# Binder substitutions against a CENP-V/GFA domain-containing protein

The target is a CENP-V/GFA domain-containing protein from Pseudomonadota.

Target sequence: MSRHTQPHLHGRCECGNFSFETSKAPHTRFICHCLFCQDFTGEAFSDVSVMWAHQITLKASSELVGKKYRLPPNLTRNRCPNCGKAAMETMGAGPLKLVFIPSKNFAQTPLLPAVRLHAFYNRRVRDVADGLPKHSHYWPSQLAISRAIMGL

Starting binder sequence: QPPPGYLLLKELVEENPEYAEYLDMVENDEDLDDEEKDLYYYLVYLYIKFKKKGKNVEFFYFFFIF

Computed backbone of the complex, before any changes:
Amino acid sequence: MSRHTQPHLHGRCECGNFSFETSKAPHTRFICHCLFCQDFTGEAFSDVSVMWAHQITLKASSELVGKKYRLPPNLTRNRCPNCGKAAMETMGAGPLKLVFIPSKNFAQTPLLPAVRLHAFYNRRVRDVADGLPKHSHYWPSQLAISRAIMGL
Amino acid sequence: QPPPGYLLLKELVEENPEYAEYLDMVENDEDLDDEEKDLYYYLVYLYIKFKKKGKNVEFFYFFFIF
Repeated sequence: MSRHTQPHLHGRCECGNFSFETSKAPHTRFICHCLFCQDFTGEAFSDVSVMWAHQITLKASSELVGKKYRLPPNLTRNRCPNCGKAAMETMGAGPLKLVFIPSKNFAQTPLLPAVRLHAFYNRRVRDVADGLPKHSHYWPSQLAISRAIMGL
Repeated sequence: QPPPGYLLLKELVEENPEYAEYLDMVENDEDLDDEEKDLYYYLVYLYIKFKKKGKNVEFFYFFFIF
């Protein structure tokens, strides 16, 4: 049997009300320390895995609660309505729509890509000694995230 | 003297009050250093200009991801 179409991953929010399956592993992953990420997650940072929207299928019947933190409104940060935890984030529309999923929501964390970088590291709650590139301040952070998303 | 990007966005917002919130949001964004704000103002100005002309604005989203 060919494993060429694997891995097929799945996950859920903390309470299980929102769940998902994917047809591929996320293509990149990064950690964001910005203040909006801290507020959205209620944690020191957000570790997110990135994939195209057409690669994910939602299996929950619940509507997520979305919020846009920045203007222009580009990213919607979605919470589970039952547990209030970060479920997923979406950007764009159509065939280029992206999904950002908290990496801890995946059941198969060893199959996720390695973390590529830290963004907004100047806002970190604590130091992280992992040897990864650390980008501070707005423009270097957005450029690094954009390059990671595009595979650059 | 106010930075050039700020002046462009301010004038645009004065003529288009539905975007007034944008100016205030950039001013109050704690993840933006003061020296970073002028480029942000300028890109927001361009975003609004494209949007009002009915042009595709998705390219700008890569400047405003997180």

All structures and binding effects described here are computed predictions rather than measurements.

## Round 1: D29T and I65Y

What do the binder's loop substitutions D29T and I65Y do?

Result: Predicted binding is essentially unchanged, so the starting design remains the template. T29 gives up the salt bridge to target R70. Y65 loses target F100 but still lies against M91, I145, S146 and I149, suggesting that this largely hydrophobic patch can accommodate an aromatic ring.

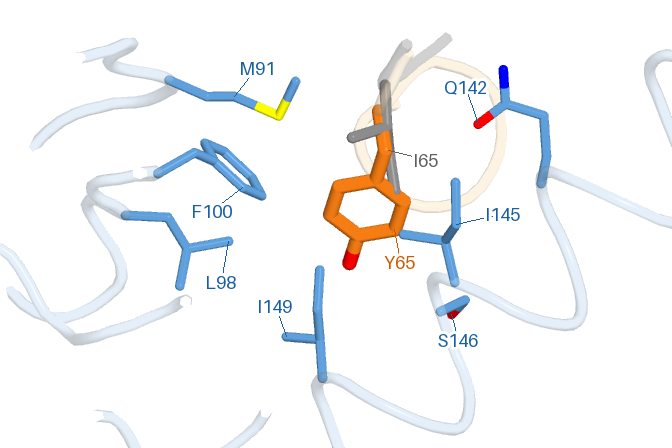
Binder I65Y near target M91, F100 and I145, with the old side chain gray, the new one orange and target residues blue. Throughout, dashed lines are the polar contacts of just the one model drawn; the description keeps to bonds found in a majority of the models.

## Round 2: E21V and F63W

How does the binder fare with E21V in helix 2 and F63W in helix 4?

Result: It is predicted to bind worse. V21 no longer rests on target L71. W63 still meets target W139 but lacks the backbone hydrogen bond to Y138, perhaps because the larger ring shifts the main chain. Either loss could matter.

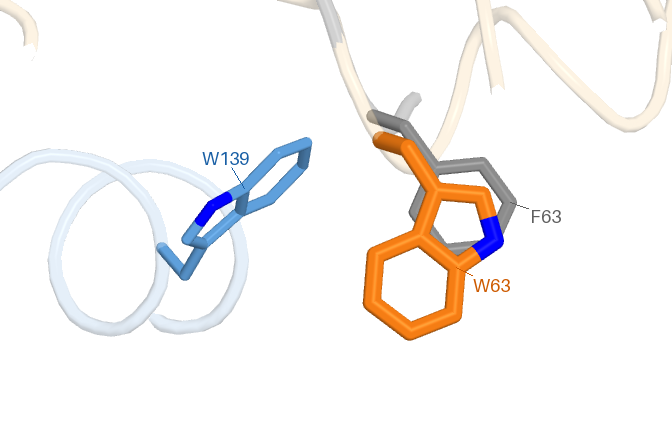
Binder F63W beside target W139.

## Round 3: E30N and E36L

What follows from the binder's loop substitution E30N together with E36L in helix 3?

Result: The pair is predicted to diminish binding sharply, and the binder adopts a different pose. N30 loses target L35 and R123. E36 lay against target H137, Y138 and W139, hydrogen-bonding to the backbone of the latter two, whereas L36 ends up against P73. Leucine's side chain cannot form such bonds, which may explain the move.

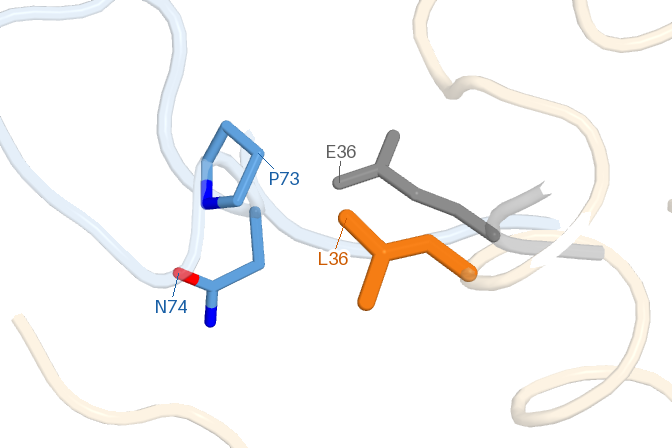
Binder E36L near target P73 and N74, with the old binder laid onto the new pose.

## Round 4: E21M, L32E, L39F and I65V

What happens when the binder takes E21M and L39F in its helices and L32E and I65V in its loops?

Result: This variant is expected to be a much weaker binder. M21 loses target L71, and the shorter V65 no longer reaches F100 or I149. E32 and F39 still touch target Y138 and W139, respectively. A less filled patch and a charge against an aromatic ring are both plausible costs.

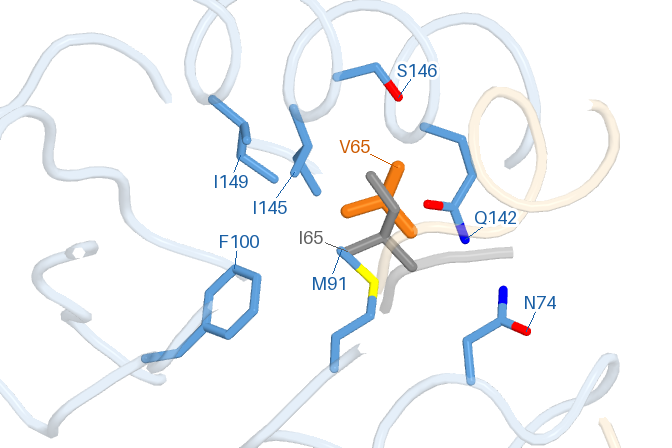
Binder I65V among target M91, F100, I145 and I149.

## Round 5: E15K and Y61Q

What is the effect on the binder of E15K in helix 1 and Y61Q in helix 4?

Result: Together they are predicted to boost binding, and both enter the template. Position 15 makes no lasting target contact with either charge. Q61 keeps the backbone hydrogen bond to target N74 while its packing moves from N74 to M91. The flexible glutamine may fit better, but its effect cannot be separated from the charge reversal.

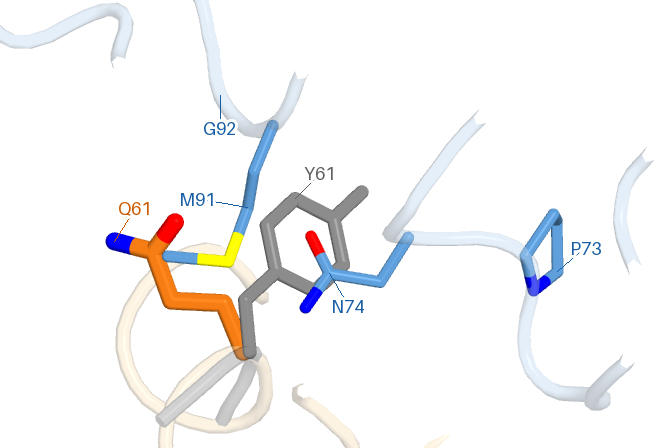
Binder Y61Q near target N74 and M91.

## Round 6: E21Y, Y22L, L32V and F66L

How do E21Y and Y22L in the binder's helix 2 combine with L32V and F66L in its loops?

Result: The design is predicted to bind worse than the template. Y21 and V32 retain their partners, but L22 keeps only target L71, losing P72 and P73. L66 loses target C37, E89 and F100, and backbone hydrogen bonds from binder Q61 and F64 to target N74 disappear. Removing the tyrosine ring from the prolines may contribute.

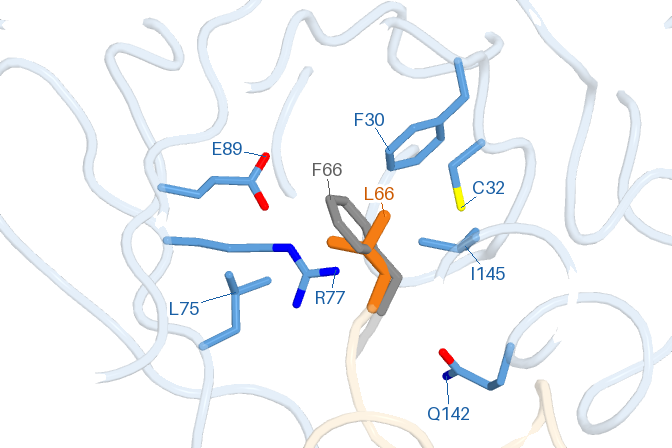
Binder F66L among target F30, C32, L75 and I145.

## Round 7: E21F, Y22G, E30Q and L32F

What if the binder carries E21F and Y22G in helix 2, plus the loop substitutions E30Q and L32F?

Result: A large drop in binding is predicted. F21 spreads across target K68, R70, L71 and P73, but G22 only grazes L71. Q30 still hydrogen-bonds to target R123 while losing L35, and F32 stays on Y138. Glycine removes the ring that covered the prolines and tends to destabilize helices, possibly outweighing the new packing.

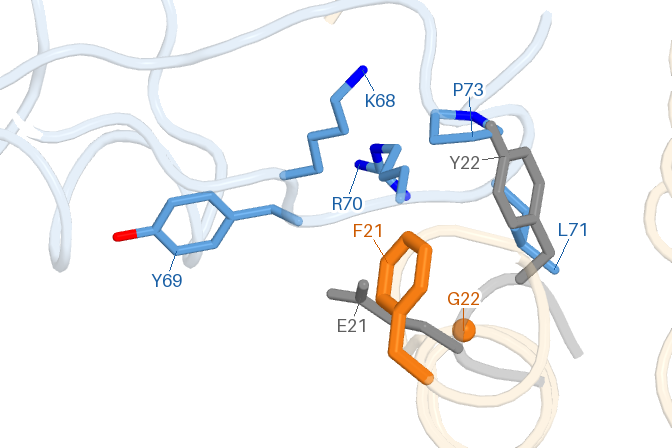
Binder E21F and Y22G near target R70, L71 and P73, with the old binder laid onto the new pose.

## Round 8: Y40V, Y47T, I65L and F66W

How does the binder respond to Y40V and Y47T in helix 3, with I65L and F66W at its C-terminus?

Result: It is predicted to bind far worse. V40 loses target W139 and the hydrogen bond to L71's backbone, while T47 scarcely reaches P72. L65 leaves target M91, I145 and S146 for P72 and Q142. W66 adds target V48 but drops the backbone bond to R70. The smaller helix residues probably leave gaps, though no single cause is isolated.

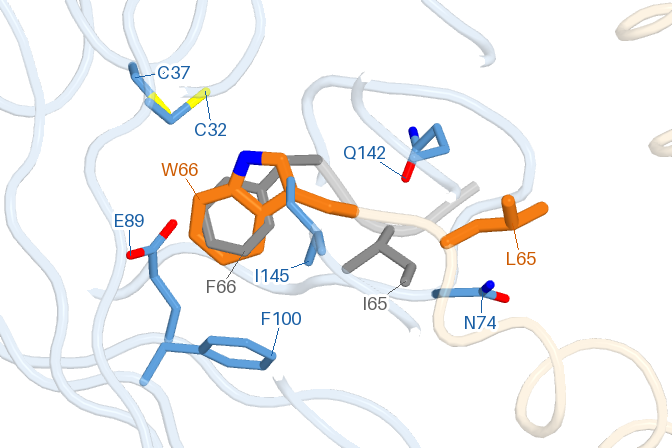
Binder F66W and I65L near target C32, F100, Q142 and I145.

## Round 9: D24I, M25N, V44T and F66V

What comes of D24I and M25N in the binder's helix 2, V44T in helix 3 and F66V at its C-terminus?

Result: This is expected to be a stronger binder, and all four substitutions join the template. N25 stays against target L71, and its polar amide adds a hydrogen bond to that residue's backbone, a plausible source of the gain. I24 makes no steady contact, and T44 still rests on target P72. V66 loses target C37, L75, E89 and F100 but gains F120 and keeps its backbone bonds to R70 and Q142, so a ring seems dispensable here.

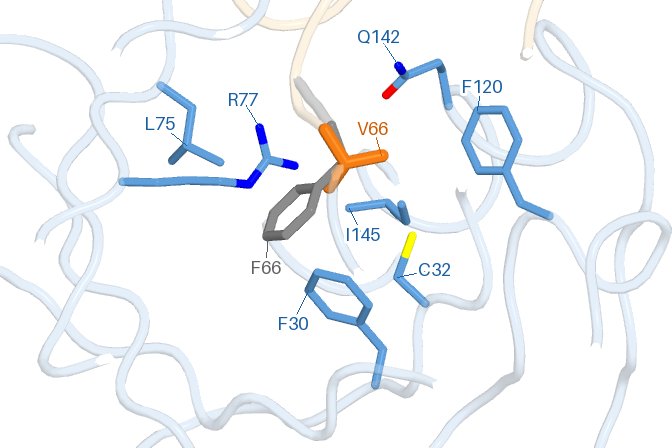
Binder F66V among target F30, C32, F120 and I145.

## Round 10: Y40A and E58P

What do Y40A in the binder's helix 3 and E58P in helix 4 do?

Result: They are predicted to diminish binding greatly. Y40 spanned the site, hydrogen-bonding to the backbone of target L71 while lying against Y138 and W139, but A40 merely brushes L71. E58 had little target contact to lose, although proline could disturb its helix.

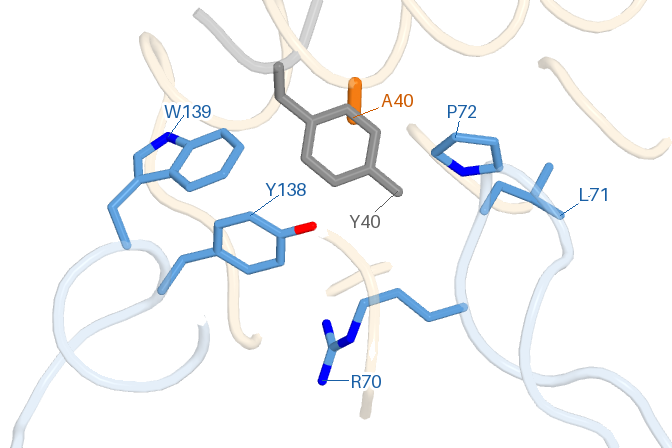
Binder Y40A near target L71, Y138 and W139.

## Round 11: L39I and F64T

How does the binder fare with L39I in helix 3 and F64T in its terminal loop?

Result: Much weaker binding is expected. I39 still touches target W139. T64 trades packing on target P72 for a backbone hydrogen bond to N74, while binder D33 loses target R123 and H137, and binder F63 loses its bond to Y138. The phenylalanine at 64 may help position the surrounding interface.

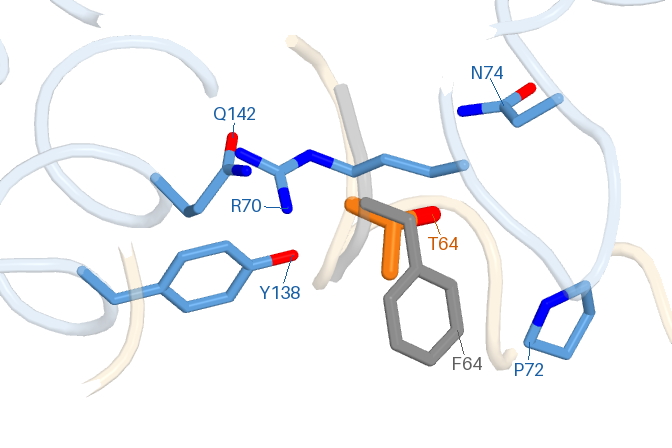
Binder F64T near target P72 and N74.

## Round 12: Y22R, Y40F, T44F and V66F

What follows from Y22R, Y40F and T44F in the binder's helices, with V66F at its C-terminus?

Result: The variant is predicted to bind much worse. R22 loses target P72 and P73. F40 keeps target Y138 and W139 but, lacking a hydroxyl, cannot bond to L71's backbone, and binder N25 loses its bond there too. F44 stays on target P72, and F66 regains much of its earlier packing, which apparently cannot offset the losses.

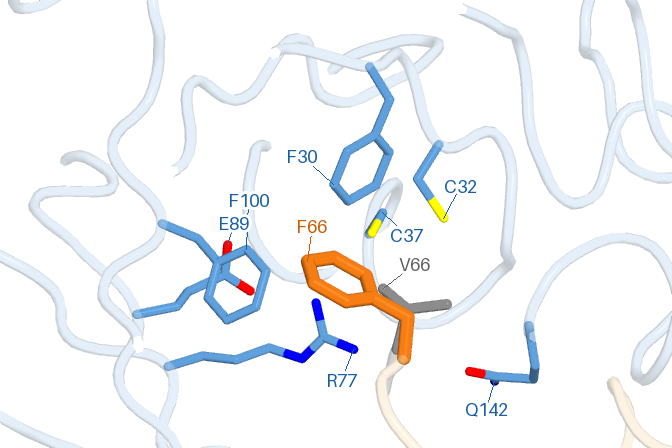
Binder V66F among target F30, C32, C37 and F100.

## Round 13: E36R and F62L

What happens with E36R in the binder's helix 3 and F62L in helix 4?

Result: Predicted binding falls steeply, and no reliable pose emerges, so the new contacts are unknown. F62 had packed against and backbone-bonded to target S146. Arginine's side chain cannot accept hydrogen bonds as E36 presumably does from the backbone of target Y138 and W139, making E36R a likely contributor.

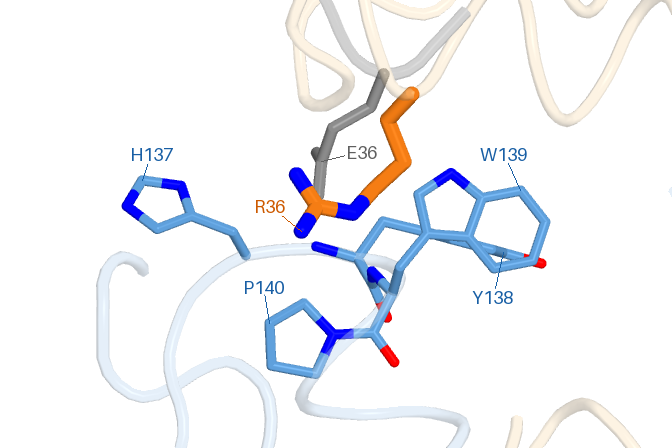
Binder E36R near target H137, Y138 and W139, with the variant laid onto the earlier design's pose.

## Round 14: E21L and L32K

How do the binder's helix 2 substitution E21L and loop substitution L32K affect it?

Result: They are expected to make a far weaker binder. Position 21 hardly touches target L71 before or after. K32 remains on target Y138 but brings a positive charge close to R70, and neighboring binder D33 loses target R123 and H137. Repulsion may be unsettling this loop.

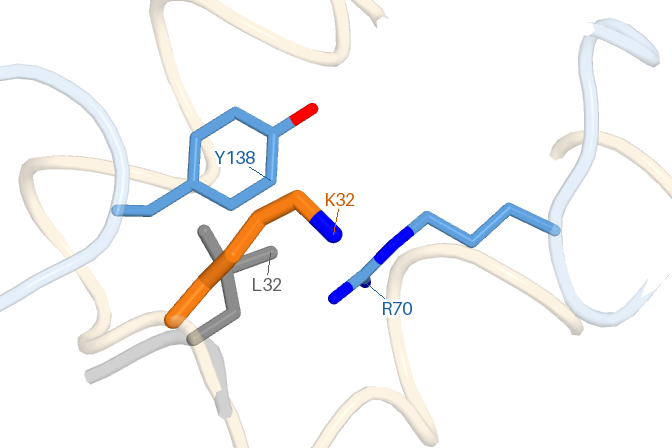
Binder L32K beside target R70 and Y138.

## Round 15: E36L, Y47E, I65W and V66M

What if the binder takes E36L and Y47E in helix 3, plus I65W and V66M at its C-terminus?

Result: The set is predicted to diminish binding substantially. L36 touches target Y138 and W139 without hydrogen bonds, and E47 only skims P72. W65 adds target L98 and a hydrogen bond to S146, but M66 exchanges backbone bonds to R70 and Q142 for one to R77. Extra packing at 65 seems unable to replace the lost polar anchors.

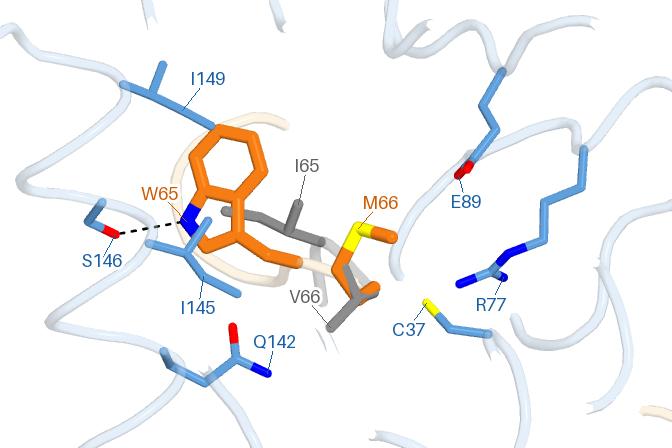
Binder V66M and I65W near target R77, Q142, I145 and S146.

## Round 16: D31E and F64L

What is the effect of the binder's loop substitutions D31E and F64L?

Result: The design is predicted to bind far worse. The longer E31 keeps its bonds to target L35 and R123 but loses F120. L64 stays on target P72 and gains a backbone bond to N74, while binder F63 loses target Y138 and W139. These modest changes do not clearly explain so large a drop.

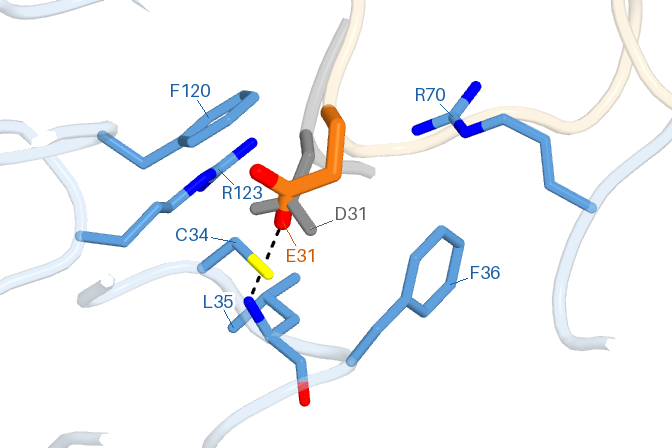
Binder D31E among target L35, F120 and R123.

## What the target wants from a binder

The best design overall comes from round 9 and carries E15K, D24I, M25N, V44T, Y61Q and F66V. It is predicted to bind better than the start, with a confidently modelled interface.

Final binder sequence: QPPPGYLLLKELVEKNPEYAEYLINVENDEDLDDEEKDLYYYLTYLYIKFKKKGKNVEFFQFFFIV

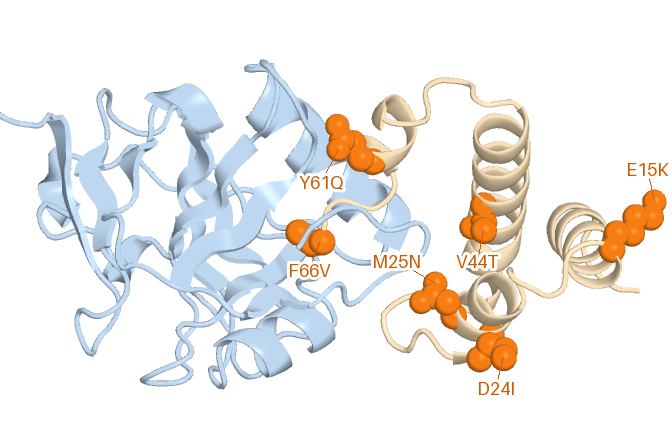
The final complex, with the target pale blue, the binder pale orange and side chains that differ from the start as orange spheres.

Because substitutions always came in groups, preferences at single positions are inferences. The predictions favor binder E36 for hydrogen bonds to the backbone of target Y138 and W139, and Y40 to link those aromatics with L71's backbone, where N25 also bonds. Every variant replacing E36 or Y40 has much weaker predicted binding.

They also favor aromatic binder residues Y22, Y47 and F64 against target P72, and L39 and F63 against W139. In the binder's acidic loop, D31 and D33 pair with target R123, while uncharged L32 lies on Y138. At the C-terminus, I65 covers the hydrophobic patch around target M91 and I145, where tyrosine also seems tolerated. A compact V66 suffices, with its backbone bonded to target R70 and Q142.

The predictions argue against removing the binder's rings at 22, 40, 47 and 64, placing a charge at 32, or trading hydrogen bonds to the target's backbone for extra bulk.